# Mutating a minibinder against a Bacteroides polysaccharide pyruvyl transferase family protein

Target, a polysaccharide pyruvyl transferase family protein from Bacteroides: MMKIGLLSLHKNANYGWVLQCYALLSILKSLGHDVTYIDKVDFVEKKKKVIIKSQIKTFLRLILGKKKVNSNINPFFLKYITPRTSEIRSIKGLDKLQHFDAVIVGSDQVWRPLYVHPIENYYLDFVKNSACKKISYAASFGTDKAEYSASEIQICGNLLKLFHAVSIRESSAIGLIRDVYRWQTVPLVHVLDPTLLLCQADYDKLIGDSDSVAFNGNLFCYLLDMTSEKGSIVRKLESDLQKKAYSIQLNTSTMPSVENWLKAFKDADFVFTDSYHGCIFSIIFRKPFIVMGNRSRGLARFTSLLEMFGLMDLMIESSQELTSTRIDRCLSIDWIEVEECIAKYQNISITFLKTALDNC

Starting minibinder: MTPREFRELLKQLSAGEAAQVFREMMQEYAKSSRKFALLEELFMIARQMALDPGNRDALGREAEDVVRRAMALHRRENQ

Predicted structure:
Amino acid sequence: MMKIGLLSLHKNANYGWVLQCYALLSILKSLGHDVTYIDKVDFVEKKKKVIIKSQIKTFLRLILGKKKVNSNINPFFLKYITPRTSEIRSIKGLDKLQHFDAVIVGSDQVWRPLYVHPIENYYLDFVKNSACKKISYAASFGTDKAEYSASEIQICGNLLKLFHAVSIRESSAIGLIRDVYRWQTVPLVHVLDPTLLLCQADYDKLIGDSDSVAFNGNLFCYLLDMTSEKGSIVRKLESDLQKKAYSIQLNTSTMPSVENWLKAFKDADFVFTDSYHGCIFSIIFRKPFIVMGNRSRGLARFTSLLEMFGLMDLMIESSQELTSTRIDRCLSIDWIEVEECIAKYQNISITFLKTALDNC
Amino acid sequence: MTPREFRELLKQLSAGEAAQVFREMMQEYAKSSRKFALLEELFMIARQMALDPGNRDALGREAEDVVRRAMALHRRENQ
Repeated sequence: MMKIGLLSLHKNANYGWVLQCYALLSILKSLGHDVTYIDKVDFVEKKKKVIIKSQIKTFLRLILGKKKVNSNINPFFLKYITPRTSEIRSIKGLDKLQHFDAVIVGSDQVWRPLYVHPIENYYLDFVKNSACKKISYAASFGTDKAEYSASEIQICGNLLKLFHAVSIRESSAIGLIRDVYRWQTVPLVHVLDPTLLLCQADYDKLIGDSDSVAFNGNLFCYLLDMTSEKGSIVRKLESDLQKKAYSIQLNTSTMPSVENWLKAFKDADFVFTDSYHGCIFSIIFRKPFIVMGNRSRGLARFTSLLEMFGLMDLMIESSQELTSTRIDRCLSIDWIEVEECIAKYQNISITFLKTALDNC
Repeated sequence: MTPREFRELLKQLSAGEAAQVFREMMQEYAKSSRKFALLEELFMIARQMALDPGNRDALGREAEDVVRRAMALHRRENQ
């Protein structure tokens, strides 16, 4: 049994983020560890520019509209992402962290400089005790492109040398670390996103027995970015499948709870998505699905996931690629083969965690 | 405030400070919204300003153009 600190992206309004964080906490606890979520946010630089920043924000809110997304993720975070530290906003706060036997930088795009600041914190620069194990679990660059500056390459490479165990979420990370950045570290292990370490029954418990919600259709369309082309895909799917589409208020000011988001996958007959975790929860609930990739935003996450399970045929990049043959392929997924792949990679992923955290 | 005035305010921030402002604002909007996508464009421009400081003037013009597009969209939505 170890005292473990879990570092992830800062709290945000993303279902995939909170669920992968929950899943990793759950697995580490089920392995017998004392796990604390490290509630770190991006560090605030200088207060003297508060007026300028406020003027920019006010201007942008005025021209973008005042409506904020009502996040129903916060109740889930408060209930399930526990225990957690107080919010940490500075290096001084990091210096006051309790002792941990290990610190894990968790999954999601924690190694993407666009989403975290400063990036070196996600290489655990603040962990000064050499006896504390530094571990990454399913860390992601989010891309196969080189996005690091020369100074970031040097600093993060030196920090990664100090890691006890390193696992990555996308196979493209191997090329980035070894070939592009030429970093030296322990052997890299390609592991599952934490959400795939739990089974459908675990998510059924989160949905609960008393929160039954009826959805107005069995074709679930979970789209982060609606376009006219995606609209035409929805209409073709409705016609070819003879099913009514629904989406969970994604284009309004109201977003569903995490529990109802999960229920939408559970109740769906078919899923259309442009989301990485949309694919994952379709797989978890054994739902036929199609995913629309966006090459301008990168395909590395989708490619890595779908290749693991032999599901590359389920990805399209345009409406022209949605043929009757492709829809038939989505409907004829061999879930027995997929389940065998899940079990194989679950074993690799759990073995990685057990070995990295083994006191024996 | 005009797009040009926005660009001039942006010059008073470091690339890191600008990126932080846009990243914070992205948390205020649905990921699927056009508003989030425009903020993401601004964030990516600010990130590029940090990675390529010699190109800051051109990137500032790109940010100004994003804001011009946002203002046009705002007017259309408020007809």

All structures and binding outcomes here came from computational prediction, and none was measured in an experiment.

## The binder's helices and connecting loops

The starting design served as the template, the best design so far against which a variant was judged. The first variant carried M71E in binder helix 4. Met71 had no assignable contacts, because the template could not be placed reliably on the target. Predicted binding was unchanged. Trading a hydrophobic side chain for an acidic one left the placement just as uncertain, and the mutation was not kept.

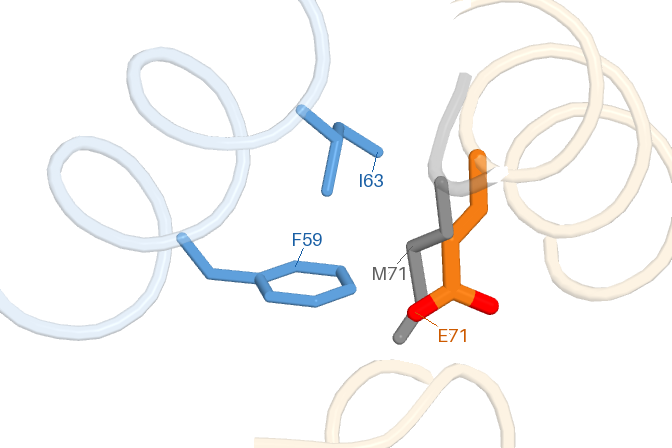
M71E is shown near target Phe59 and Ile63, with the old side chain in gray, the new one in orange and target residues in blue. Throughout, dashed lines are the polar contacts of just the one model drawn; the text goes by what most predictions agree on, which may be fewer bonds.

The next variant combined L13E in the binder's first loop, Q20R in helix 2 and M71I in helix 4, none of which replaced a residue with a known partner. Together they reduced predicted binding. The variant added two charges and still lacked a dependable binding mode, so no contact explained the loss.

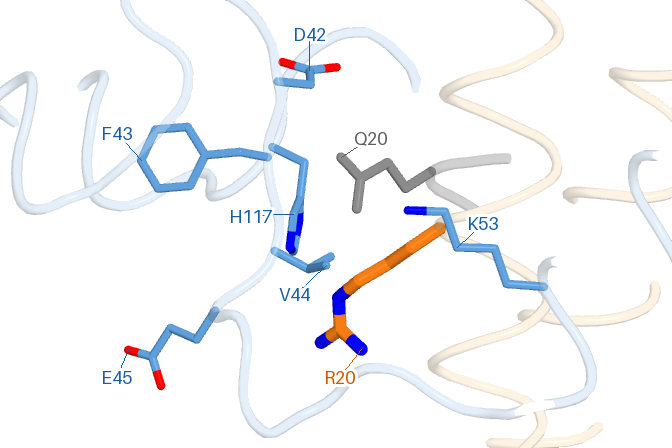
Q20R is shown with target Asp42, Phe43, Val44, Glu45, Lys53 and His117.

L13M in the same loop was then tried with E17D and M25W in helix 2, again at positions without established contacts. The set was computed to be unfavorable, and its position on the target remained unresolved. Aspartate shortened an acidic side chain and tryptophan added a bulky ring, but their effects could not be separated.

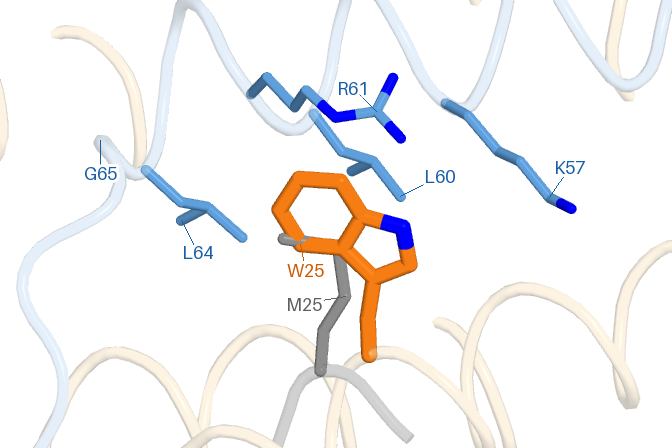
M25W is shown with target Lys57, Leu60, Arg61, Leu64 and Gly65.

L10K in helix 1, S32R in the loop after helix 2 and R47E in helix 3 introduced two positive charges and reversed another. What the original residues touched was unknown. Predicted binding fell, and no credible interface emerged to show why.

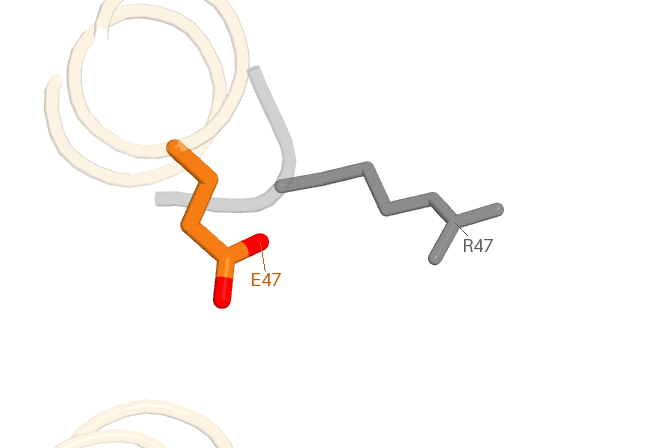
R47E is shown with the old binder laid onto the new pose and no target residue close enough to draw.

Another variant joined F6Y in helix 1 to E24I and E28R in helix 2, where the template likewise offered no trustworthy contacts. Predicted binding was reduced. Removing two acids and adding an arginine made helix 2 more positive, but without a settled pose, charge was only a possible cause. The starting design remained the template.

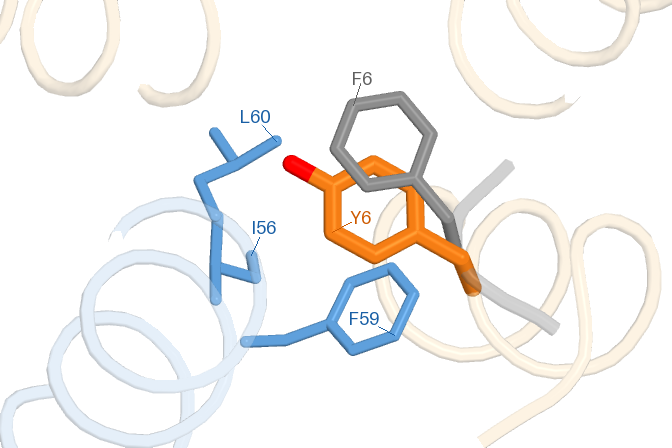
F6Y is shown with target Ile56, Phe59 and Leu60.

## The loop after helix 2 and the surrounding helices

Q27E in helix 2, K31L in the following loop and F43Y in helix 3 changed three binder residues with no defined partners. Predicted binding stayed about level. This time, however, contacts could be read: Leu31 rested against target Leu64, while Glu27 grazed target Asn12 and Tyr43 brushed target Leu114 and Tyr115. Two leucines made a chemically sensible hydrophobic pair, but the combination brought no net gain and was set aside.

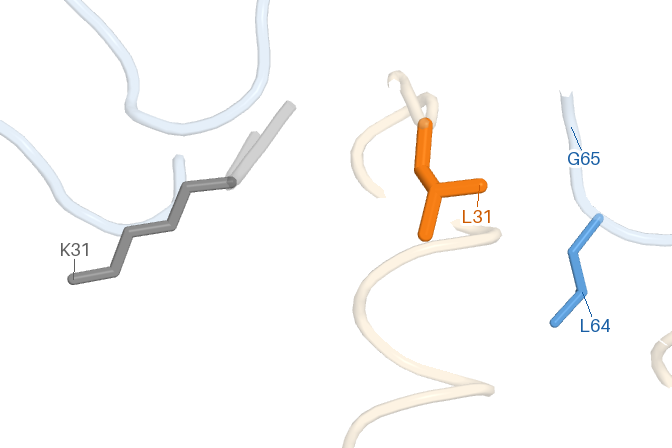
K31L is shown near target Leu64 and Gly65, with the old binder laid onto the new pose.

F6Y returned, now with E28Q in helix 2 and R47N in helix 3, all at sites whose contacts were still undetermined. The combination was computed to be unfavorable and gave no reliable placement. Both variants containing Tyr6 had now lost ground, but each had also removed the charge of Glu28, so the tyrosine could not be singled out.

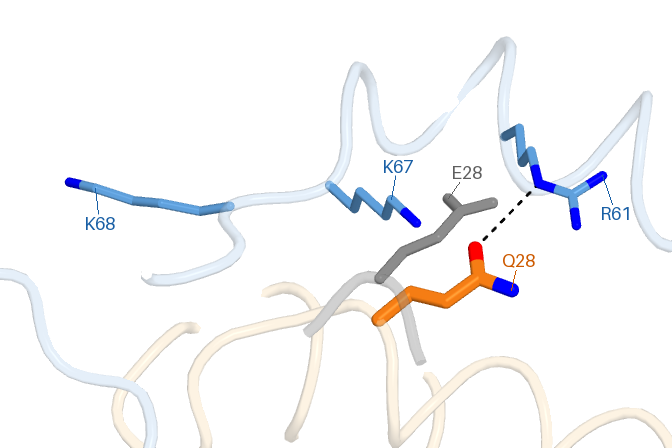
E28Q is shown with target Arg61, Lys67 and Lys68.

L51I replaced a helix 3 leucine of unknown contacts with its isomer. It made no appreciable difference to predicted binding. The binder was still not docked convincingly, perhaps because such a conservative swap offered the target little that was new.

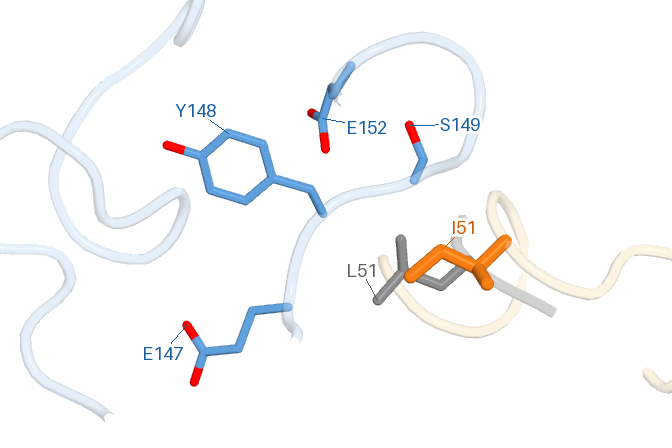
L51I is shown with target Glu147, Tyr148, Ser149 and Glu152.

E17K reversed a charge in helix 2, while L39F and R47Y put aromatic rings on helix 3. None of the old residues had an identifiable partner. Predicted binding declined, and the variant's placement was too uncertain to supply a reason.

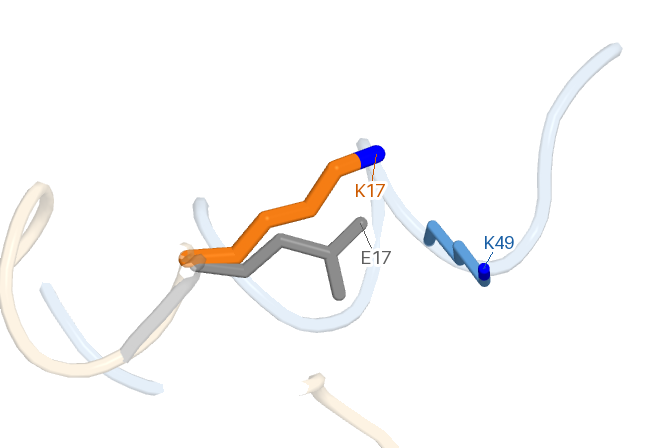
E17K is shown near target Lys49, with the old binder laid onto the new pose.

K31Q, tested alone, exchanged the loop lysine, whose contacts were undefined, for a neutral polar residue. Predicted binding was unchanged and the pose stayed ambiguous. Simply removing the positive charge at this position appeared to be insufficient.

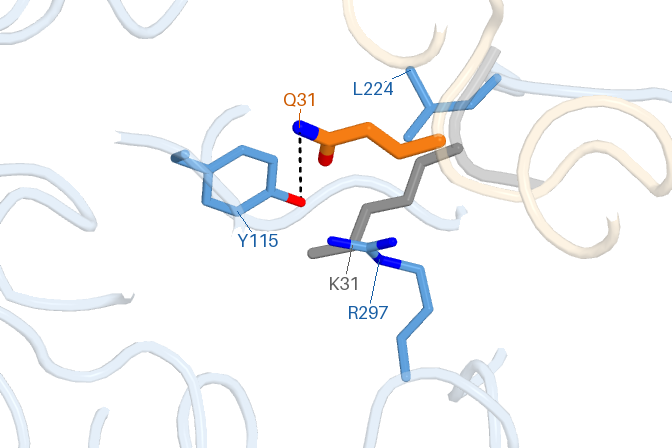
K31Q is shown with target Tyr115, Leu224 and Arg297, with the old binder laid onto the new pose.

Q12N in helix 1, Y29R in the loop after helix 2 and E40M in helix 3 also altered residues without assignable contacts. This variant had reduced predicted binding. It gave up an aromatic ring and an acid, but yielded no interface from which to judge either loss. The template was still the starting design.

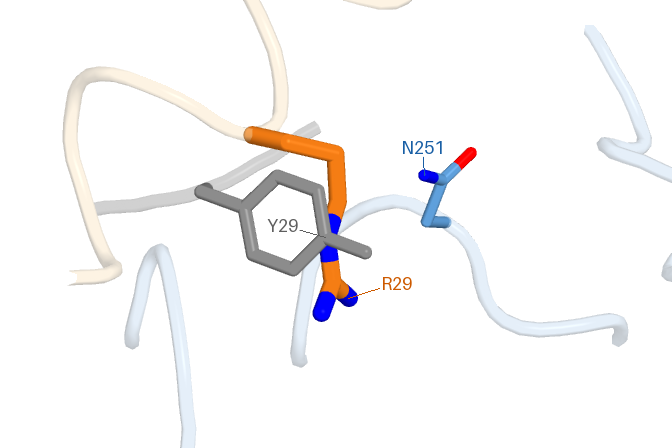
Y29R is shown near target Asn251, with the old binder laid onto the new pose.

## Helix 1 and the end of helix 2

F6L in helix 1, E28I near the end of helix 2 and K31L in the adjoining loop placed aliphatic side chains at three binder positions that had no known partners. Predicted binding improved greatly, and the variant became the template.

The binder now had a defined pose. Leu6 nestled against target Ile56, Phe59 and Leu60, and Leu31 again met target Leu64. Ile28 lay against target Lys67 and shared a backbone-to-backbone hydrogen bond with target Lys68. The two leucines probably helped anchor the binder by covering the hydrophobic face of a target helix. No mutation could take sole credit, especially since Leu31 had brought no gain when accompanied by Q27E and F43Y.

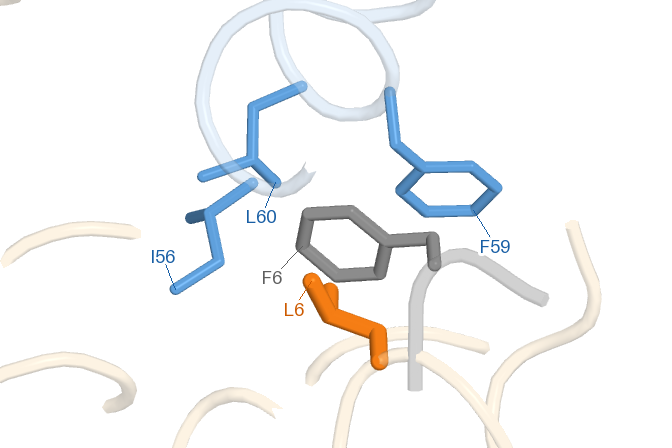
F6L is shown with target Ile56, Phe59 and Leu60.

## The start of helix 3

F36E replaced a binder phenylalanine that leaned against target Arg297. Predicted binding was essentially unchanged. Glu36 kept that contact and added a salt bridge to the arginine. The ion pair may only have made up for the lost aromatic surface and the cost of drawing charged groups out of water. The template retained Phe36.

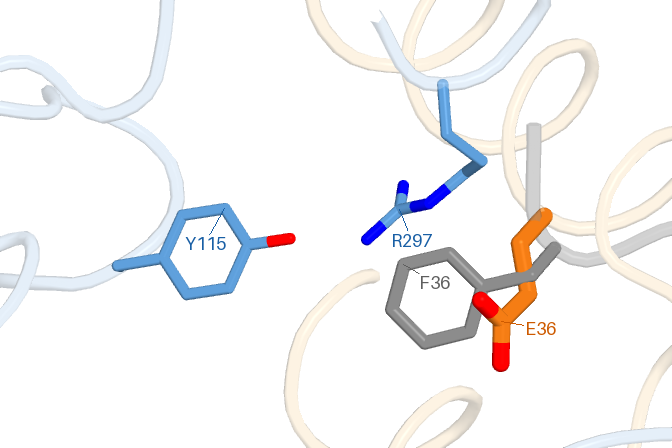
F36E is shown with target Tyr115 and Arg297.

## Helix 2 and its neighbors

M25Y changed a helix 2 methionine that contacted target Lys57, Leu60 and Leu64. The mutation was computed to be favorable, and this variant took over as the template.

Tyr25 lay against target Leu60 and Arg61 and hydrogen-bonded to the backbone of target Leu60 and Gly65. Tyrosine likely suited the end of this target helix because its ring could cover nonpolar surface while its hydroxyl reached exposed backbone groups. The tryptophan tried earlier lacked that hydroxyl, although its different template and accompanying mutations prevented a direct comparison.

Other contacts shifted too. Binder Glu24 reached target Lys57, binder Tyr29 met target Lys68, and binder Ile28 gained a backbone hydrogen bond with target Val69. Meanwhile, binder Met1 left target Gln55, binder Leu6 left target Leu60, and binder Met26 lost its backbone hydrogen bond to target Lys68.

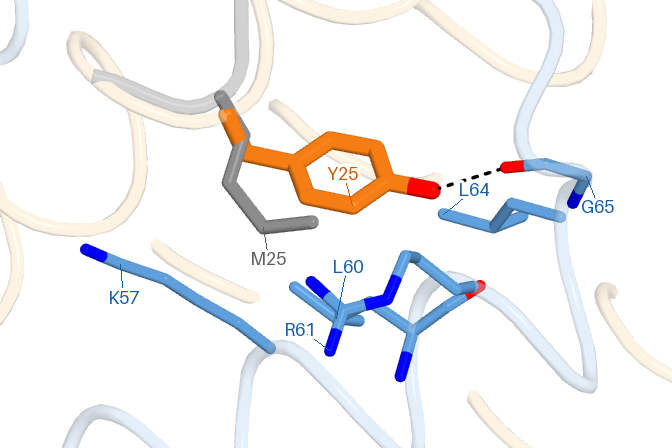
M25Y is shown with target Lys57, Leu60, Arg61, Leu64 and Gly65.

L6F and I28E restored two starting residues, and Q27D shortened a helix 2 side chain while making it acidic. In the template, Leu6 touched target Ile56 and Phe59, and Gln27 touched target Asn12. Ile28 rested on target Lys68 and was paired through its backbone with target Val69. Predicted binding improved, and all three mutations were kept.

Phe6 covered the same target residues as the leucine had, and Asp27 formed a hydrogen bond to target His10. Glu28 preserved the isoleucine's contacts while adding salt bridges to target Lys57 and Lys68. Elsewhere, binder Met1 regained target Gln55, binder Ala19 moved from target Leu114 to His117, and binder Leu10 lost target Ile56. Binder Gln20 gave up a hydrogen bond to the backbone of target Val44 and came against target Lys53. Acidic side chains plausibly suited this lysine-rich region, though the individual contributions were not isolated.

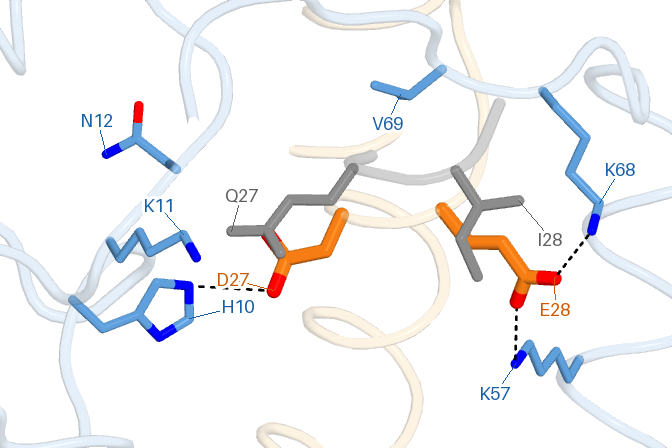
I28E and Q27D are shown with target His10, Lys11, Asn12, Lys57, Lys68 and Val69.

## The interface as a whole

That last variant was the best design overall: MTPREFRELLKQLSAGEAAQVFREYMDEYALSSRKFALLEELFMIARQMALDPGNRDALGREAEDVVRRAMALHRRENQ

Its interface was modelled with confidence, and its predicted binding was greatly improved over the start. Only M25Y, Q27D and K31L distinguished the two sequences. Leu6 and Ile28, which had accompanied the large gain, were therefore dispensable in this background.

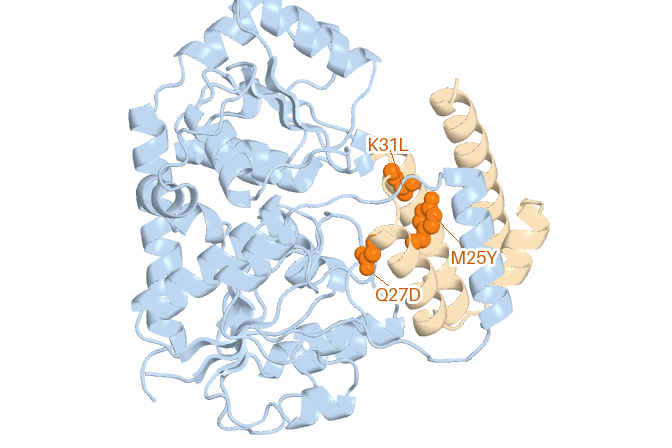
The final complex is shown with the target in pale blue, the binder in pale orange and side chains that differ from the start as orange spheres.

The predictions favored a hydrophobic binder face along the target helix bearing Ile52, Ile56, Phe59, Leu60, Ile63 and Leu64. Binder Phe6, Leu9, Leu13, Val21, Phe22, Leu31, Leu39, Val67 and Met71 supplied much of that face. Position 6 accommodated leucine or phenylalanine, and position 31 held leucine in every improved variant. The clearest single preference was for tyrosine over methionine at position 25, where packing came with hydrogen bonds to the target backbone.

Around this core, the predictions favored acids facing the target's basic residues. Binder Glu17 paired with target Lys49, Glu24 with Lys57, Glu28 with Lys57 and Lys68, and Glu40 with Arg112 and Arg297, while binder Asp27 hydrogen-bonded to target His10. In the opposite arrangement, binder Arg23 and Arg47 paired with target Asp42 and Glu152. Binder Met26, Phe43 and Met44 covered a second nonpolar patch at target Leu114 and Tyr115.

The predictions argued for avoiding positive charges at binder positions 17 and 28, and for leaving Glu24, Glu40 and Arg47 intact. That advice was tentative, since those changes were tried only in combinations and before a pose was established. An extra salt bridge was also no guarantee of better predicted binding, as glutamate at position 36 did no better than phenylalanine.